A nanobody against bacterial methionine–tRNA ligase

The target was bacterial methionine–tRNA ligase, the enzyme that attaches methionine to its tRNA; the chain used may represent just one domain. The site was a patch of strands and loops, with a short helical stretch alongside, where hydrophobic side chains lay among glycines and acidic residues.

Target sequence: MNVEFEDLQKLEIRAGTIVLCENVKDSDKLLRLKVDFGGGETRTVFTGMAKWYKPKDLEGMQTIFLINIKPRKMMGEESRGMILAFDTPNDGKPVFLIPKDNAENGWRLI

Starting nanobody: QVQLQESGGGLVQAGGSLRLSCAASGSDLSKYVITWYRQAPGKQREWVATMGPNGRTNYASSVEGRFTLSRDNAKNTVYLQMNSLKPEDTAVYYCNLYDRDGEYWGQGTQVTVSS

Predicted complex (target, then binder):
Amino acid sequence: MNVEFEDLQKLEIRAGTIVLCENVKDSDKLLRLKVDFGGGETRTVFTGMAKWYKPKDLEGMQTIFLINIKPRKMMGEESRGMILAFDTPNDGKPVFLIPKDNAENGWRLI
Amino acid sequence: QVQLQESGGGLVQAGGSLRLSCAASGSDLSKYVITWYRQAPGKQREWVATMGPNGRTNYASSVEGRFTLSRDNAKNTVYLQMNSLKPEDTAVYYCNLYDRDGEYWGQGTQVTVSS
Repeated sequence: MNVEFEDLQKLEIRAGTIVLCENVKDSDKLLRLKVDFGGGETRTVFTGMAKWYKPKDLEGMQTIFLINIKPRKMMGEESRGMILAFDTPNDGKPVFLIPKDNAENGWRLI
Repeated sequence: QVQLQESGGGLVQAGGSLRLSCAASGSDLSKYVITWYRQAPGKQREWVATMGPNGRTNYASSVEGRFTLSRDNAKNTVYLQMNSLKPEDTAVYYCNLYDRDGEYWGQGTQVTVSS
């Protein structure tokens, strides 16, 4: 099924750096991220990556996030974005994307 | 609790160099993501560079190739070496880390680059 260019433009996908990653108490699935999009203000983003990744695997990584997804309440705290990664066959380890060349936190994916 | 202190700022001519330090007490810096930000008068604070606990570094495109992060674990200090300074680098520079209980900032150190 084809989409219009306007459909892509509805998504606000931006570069962000993970400045804190931690396991979530009482969850074996969730990681809590604090993500900087350029100004030192962070967003809390939860991701179900704990099966495959430890906090130190993600801390300091610059990657891409969908930031205009509808917020969800997770473990009593609001999740305000979604980390993006390649899905892999057979429920395998997701693979993150990093910029090939230097990017600014907050730059938008086109 | 963690306390961060920046030092090494000052006045320098364009093309010159400075080395900023972010020294910590109350916690081991090597376990955190350490970030440098800067803020010029009347402008929003902007990201400069980040060092992860595994040593991975990322730099803003405006400073890449000119600024270098390093860490001395024995001194519990992160350094920002700033070379080929430009008037546009004039700002107060802050180091920062986050932990489970909150965010921690130093007081800032002024860098002024004269043309």

All structures and binding outcomes here were computed, and none was measured experimentally. Residues are numbered sequentially along each chain, without antibody-specific numbering.

The nanobody began by using both its framework and its CDR loops. Framework Y37 and W47 lay against the target's D36–G40 stretch, CDR2 covered target E59–M61, and V33 and Y98 shared target V19. Each trial altered the best design so far, called the parent.

The first trial, N54K in CDR2, left predicted affinity about the same. The asparagine had only grazed target K56, whereas the lysine packed against it and formed a salt bridge with target D57. Binder S62 meanwhile lost its backbone hydrogen bond to target E104. The new charge pair brought no net benefit, and N54 stayed.

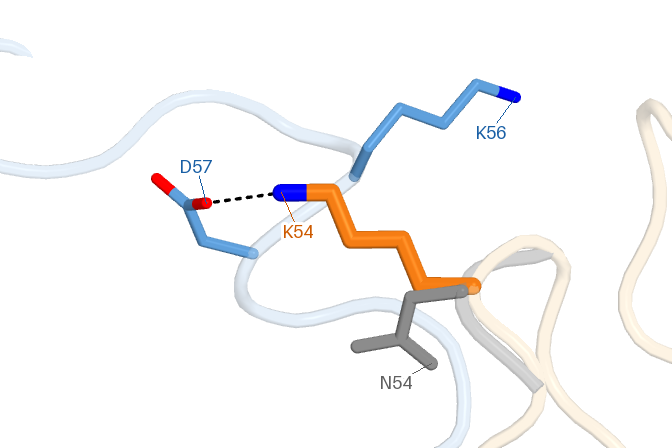
N54K beside target K56 and D57, with the old side chain in gray, the new one in orange and target residues in blue. Here and below, any dashes link polar atoms that lie close in one sampled model; some don't hold up in repeat predictions, and the text doesn't count them.

E103K, in CDR3, scored far below the parent. The glutamate had made only slight contact with target G40, and the lysine variant could not be placed reliably on the target. So small a contact does not explain the loss, though reversing the charge may have disturbed the loop itself.

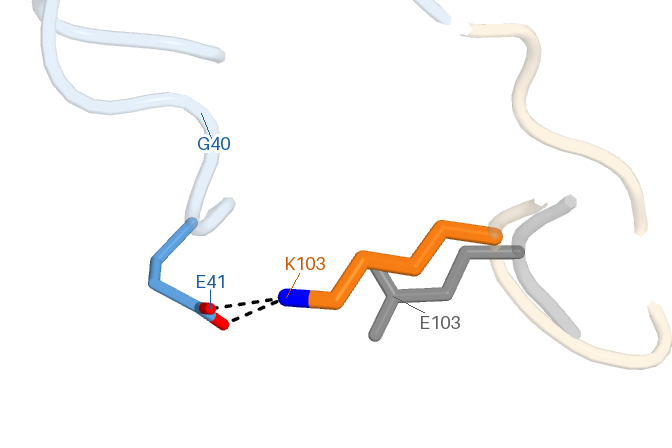
E103K with target G40 and E41.

With D99I, also in CDR3, predicted affinity was much lower. The aspartate had just brushed target L20. Isoleucine might seem a natural partner for a leucine, but no dependable binding mode emerged. A branched, nonpolar side chain may have been a poor fit for the loop's shape.

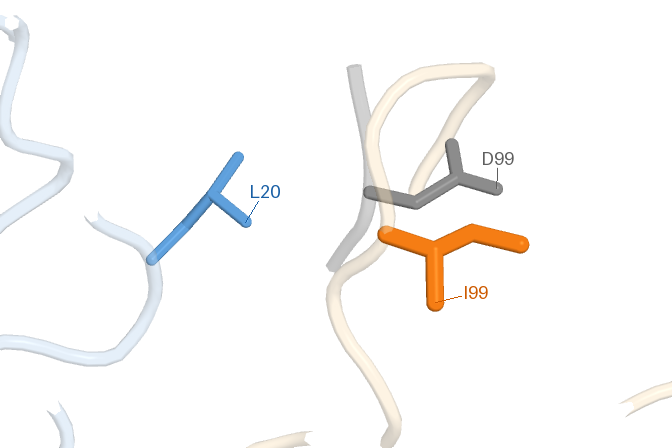
D99I near target L20.

V33Y, in CDR1, fell far below the parent. Valine had packed against target V19, E59 and G60, and with tyrosine the model found no convincing complex. The space was probably too tight for an aromatic ring.

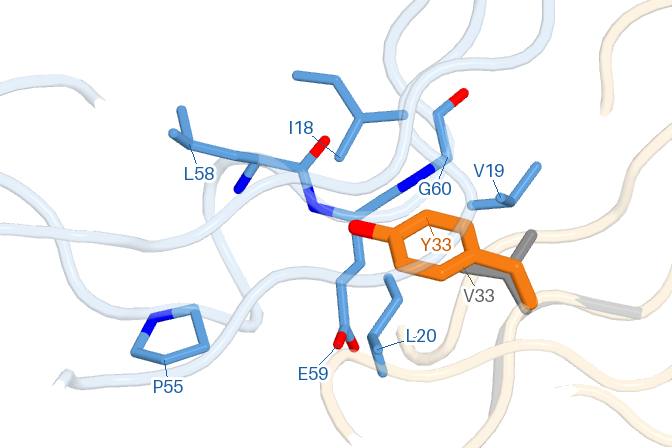
V33Y laid onto the parent's pose, with target residues including V19, E59 and G60.

The CDR2 substitution Y59R gave lower predicted affinity. Tyrosine had lightly touched target N102 and A103. Arginine made a backbone hydrogen bond to N102, and binder E64 gained a hydrogen bond to the same residue. These additions do not account for a decline, so the ring may have mattered within the nanobody.

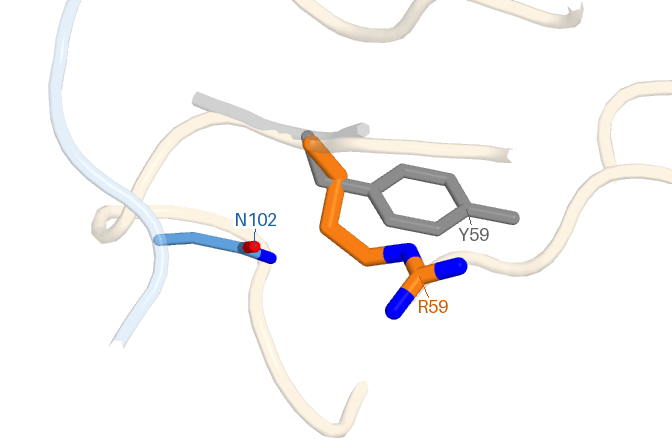
Y59R beside target N102.

D99N scored level with the parent and was not kept. Like aspartate, asparagine only skimmed target L20. Binder S61 traded a hydrogen bond to target E104 for packing on A103, E104 and W107, while binder V33 lost touch with target G60 and binder R100 lost its salt bridge to target E22. Taken with D99I, this suggested that size and polarity mattered more at position 99 than charge.

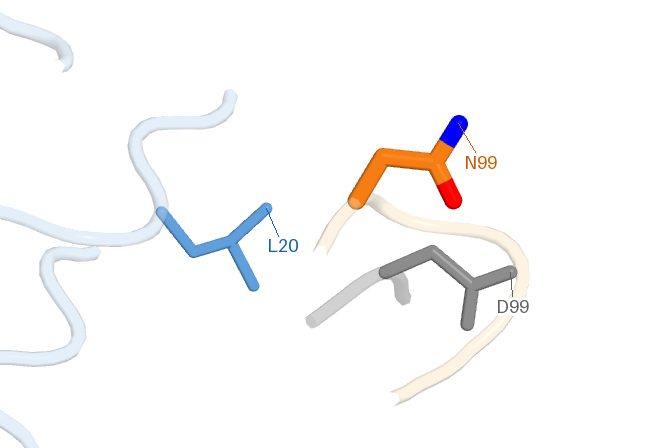
D99N near target L20.

Combining T50H in CDR2 with Y98F in CDR3 made predicted affinity much lower. Threonine had packed on target T17, while tyrosine had packed on target V19 and T42 and hydrogen-bonded to the backbone of G40. The variant had no trustworthy pose. Histidine added bulk and phenylalanine removed a hydroxyl, but this trial could not separate the two effects.

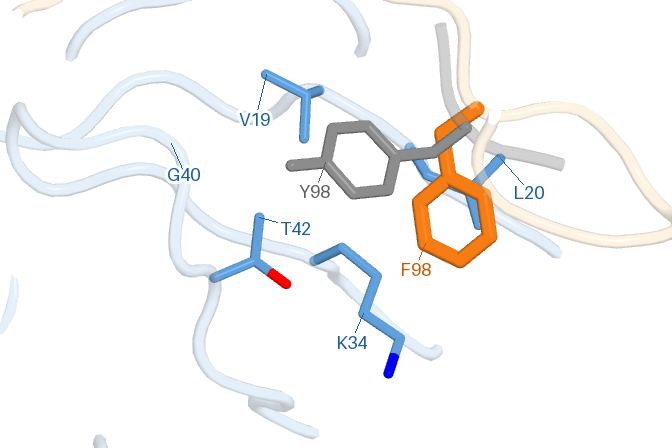
Y98F in the double variant, laid onto the parent's pose, with target residues including V19, G40 and T42.

V33I together with R100Q scored far below the parent. Valine had sat against target V19, E59 and G60, and arginine had formed a salt bridge with target E22. No reliable complex was predicted. Crowding at position 33, loss of the positive charge, or both could have been responsible.

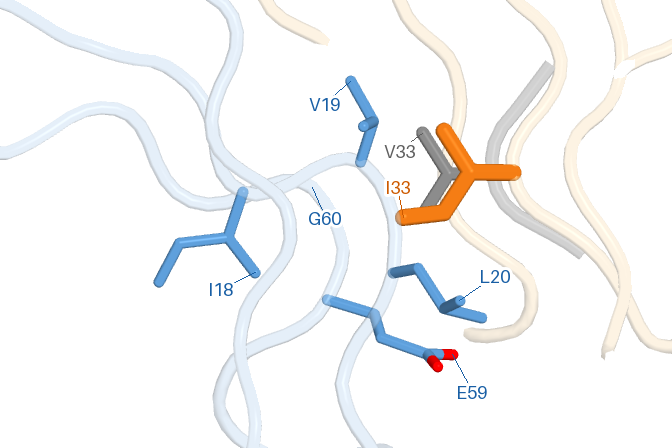
V33I in the double variant, with target I18, V19, L20, E59 and G60.

The CDR2 pair R56I and T57I raised predicted affinity. Arginine had packed on target M61, and isoleucine covered both M61 and G60, a sensible setting for a compact hydrophobic side chain. Position 57 had no steady target contact before or after. Binder N54 now packed on target K56 and hydrogen-bonded to its backbone, and binder S61 reached target N102. Neither substitution was tested alone, so the credit belongs to the pair. Both were carried into the new parent.

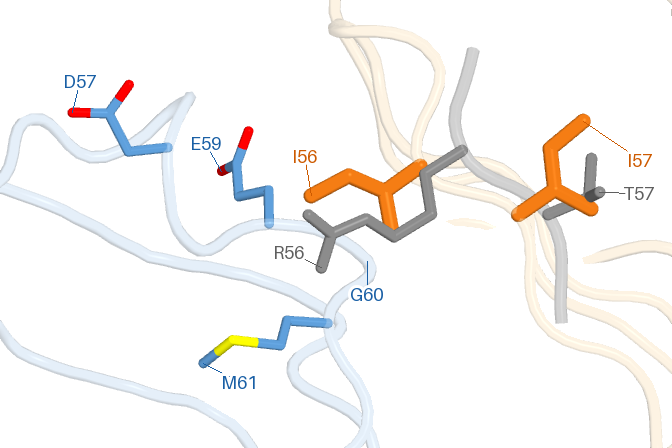
R56I and T57I with target D57, E59, G60 and M61.

T35S, in CDR1, scored above that parent. Threonine and serine alike made only glancing contact with target V19. Binder S61 gained packing on target E104 while giving up a hydrogen bond to it and contact with N102. These shifts offer no clear explanation, although removing a methyl group may have let neighbouring side chains settle. S35 joined the two isoleucines in the parent.

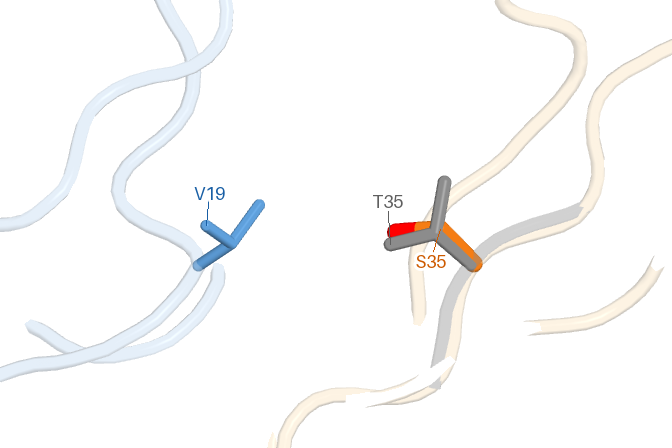
T35S near target V19.

Predicted affinity was much lower with Y59Q. In this parent the tyrosine made a backbone hydrogen bond to target N102, whereas glutamine scarcely reached N102 and A103. Binder Y98 exchanged its bond to the target G40 backbone for one to T42 and picked up contact with L20, and binder V33 lost target G60. Since arginine had also done worse, the aromatic ring may have helped hold the wider binding face in position.

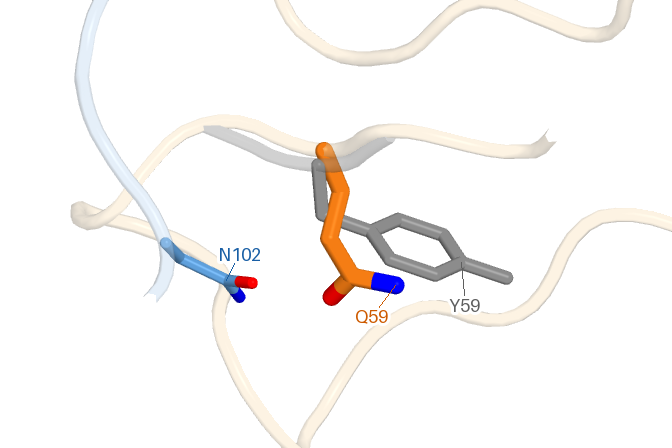
Y59Q beside target N102.

Y98F on its own scored below the parent. Phenylalanine kept the packing on target V19 and T42 but could not hydrogen-bond to the G40 backbone, and binder R100 stopped packing on target E22. The hydroxyl therefore appeared useful. The drop was smaller than with T50H included, hinting that histidine had added to the damage, though the parents differed.

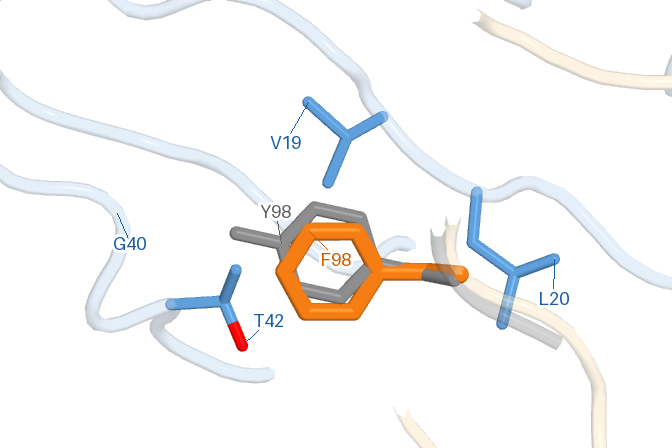
Y98F with target V19, L20, G40 and T42.

G52A in CDR2, paired with D99E, left predicted affinity much lower. Glycine had lain in light contact with target E59 and G60, and aspartate with target L20. The variant could not be positioned with confidence. Each substitution added just one carbon, and either could have upset a close fit or a loop conformation.

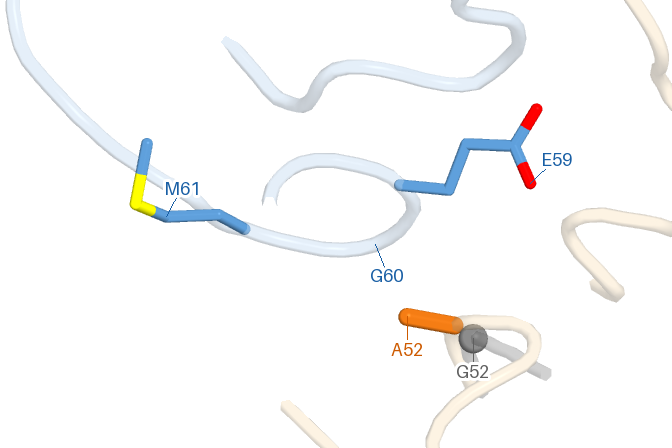
G52A in the double variant, laid onto the parent's pose, with target E59, G60 and M61.

N54E made no appreciable difference to predicted affinity. Glutamate kept the packing on target K56 and replaced the hydrogen bond to its backbone with a salt bridge, while binder E46 came near the like-charged target E104. Either charge at position 54 had now found a partner without benefit, perhaps because water competed for these pairs. The parent was retained.

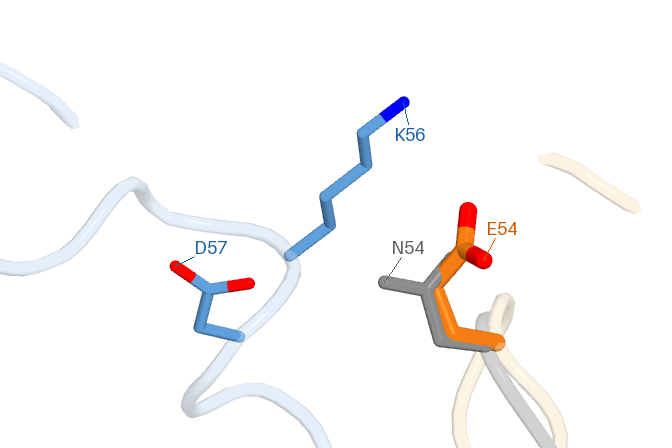
N54E beside target K56 and D57.

G52L scored far below the parent. Where glycine had just met target E59 and G60, leucine yielded no credible complex. Together with the alanine-containing variant, this suggested little room for a side chain, or a backbone conformation that needed glycine.

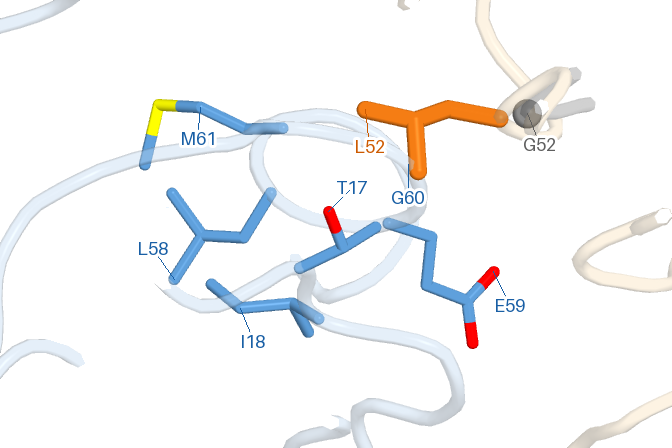
G52L laid onto the parent's pose, with target residues including E59, G60 and M61.

For V33L with P53K, predicted affinity was much lower. Valine had packed on target V19, E59 and G60, and proline on E59. Lysine might have paired with that glutamate, but no reliable pose was found. Every variant with a larger residue 33 had fared badly, although here losing the proline's rigidity in CDR2 was also a plausible cause.

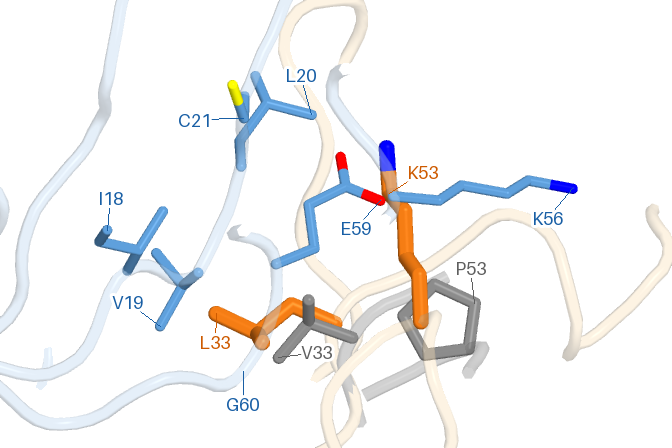
V33L and P53K laid onto the parent's pose, with target residues including V19, K56, E59 and G60.

N58S, in CDR2, came out far below the parent. Asparagine had hydrogen-bonded to the backbone of target G60, and the serine variant lacked a well-defined binding mode. Serine can make hydrogen bonds too, but it was probably too short for this one.

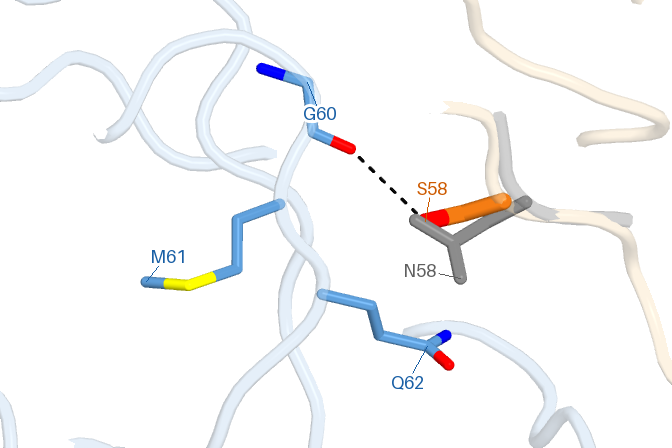
N58S with target G60, M61 and Q62.

S35W combined with R100K gave much lower predicted affinity. Serine had grazed target V19, and arginine had packed on and paired with target E22. The model could not settle on a complex. Lysine preserved the charge, and serine had outscored threonine, so the bulky tryptophan was the likelier cause, though it was not tested alone.

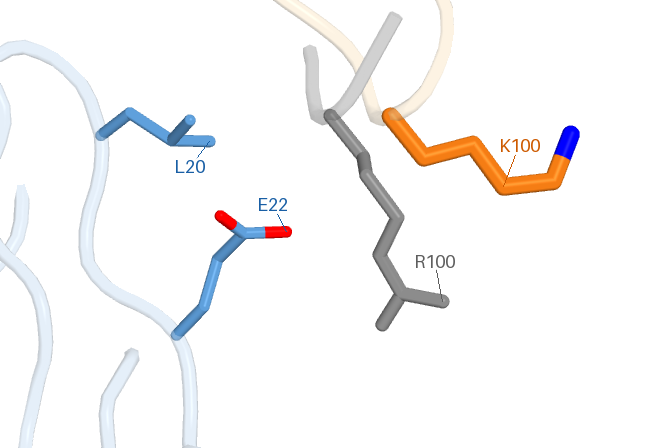
R100K in the double variant, laid onto the parent's pose, with target L20 and E22.

The best design overall carried T35S, R56I and T57I. Its predicted affinity was much higher than that of the starting nanobody, and the modelled interface was of moderate confidence.

Final nanobody: QVQLQESGGGLVQAGGSLRLSCAASGSDLSKYVISWYRQAPGKQREWVATMGPNGIINYASSVEGRFTLSRDNAKNTVYLQMNSLKPEDTAVYYCNLYDRDGEYWGQGTQVTVSS

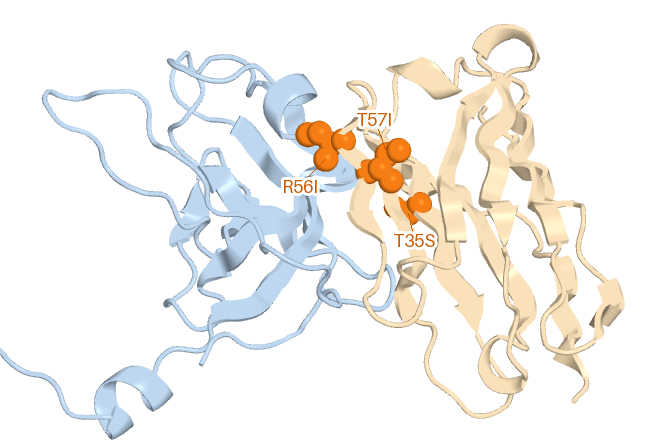
The final complex, with the target in pale blue, the nanobody in pale orange and side chains that differ from the start as orange spheres.

Against this target, the predictions favored a close fit with hydrogen bonds to the target's backbone. On the binder, that meant asparagine at 58 to reach target G60, and tyrosine at 98 to cover target V19 and T42 while bonding to G40. They also favored valine at 33, serine at 35, glycine at 52, tyrosine at 59, isoleucines at 56 and 57 as a pair, and aspartate or asparagine at 99. Framework Y37, W47, S61 and S62 carried the contacts with target D36–G40 and the region around E104, but were never varied. Binder T50, P53 and R100 met target T17, E59 and E22 respectively, and were changed only in pairs, leaving their individual importance uncertain.

The predictions argued against added bulk near target V19, E59 and G60, against shortening binder residue 58 or removing the hydroxyl at 98, and against isoleucine at 99 or lysine at 103. A salt bridge from binder position 54 to target K56 or D57 offered no predicted gain.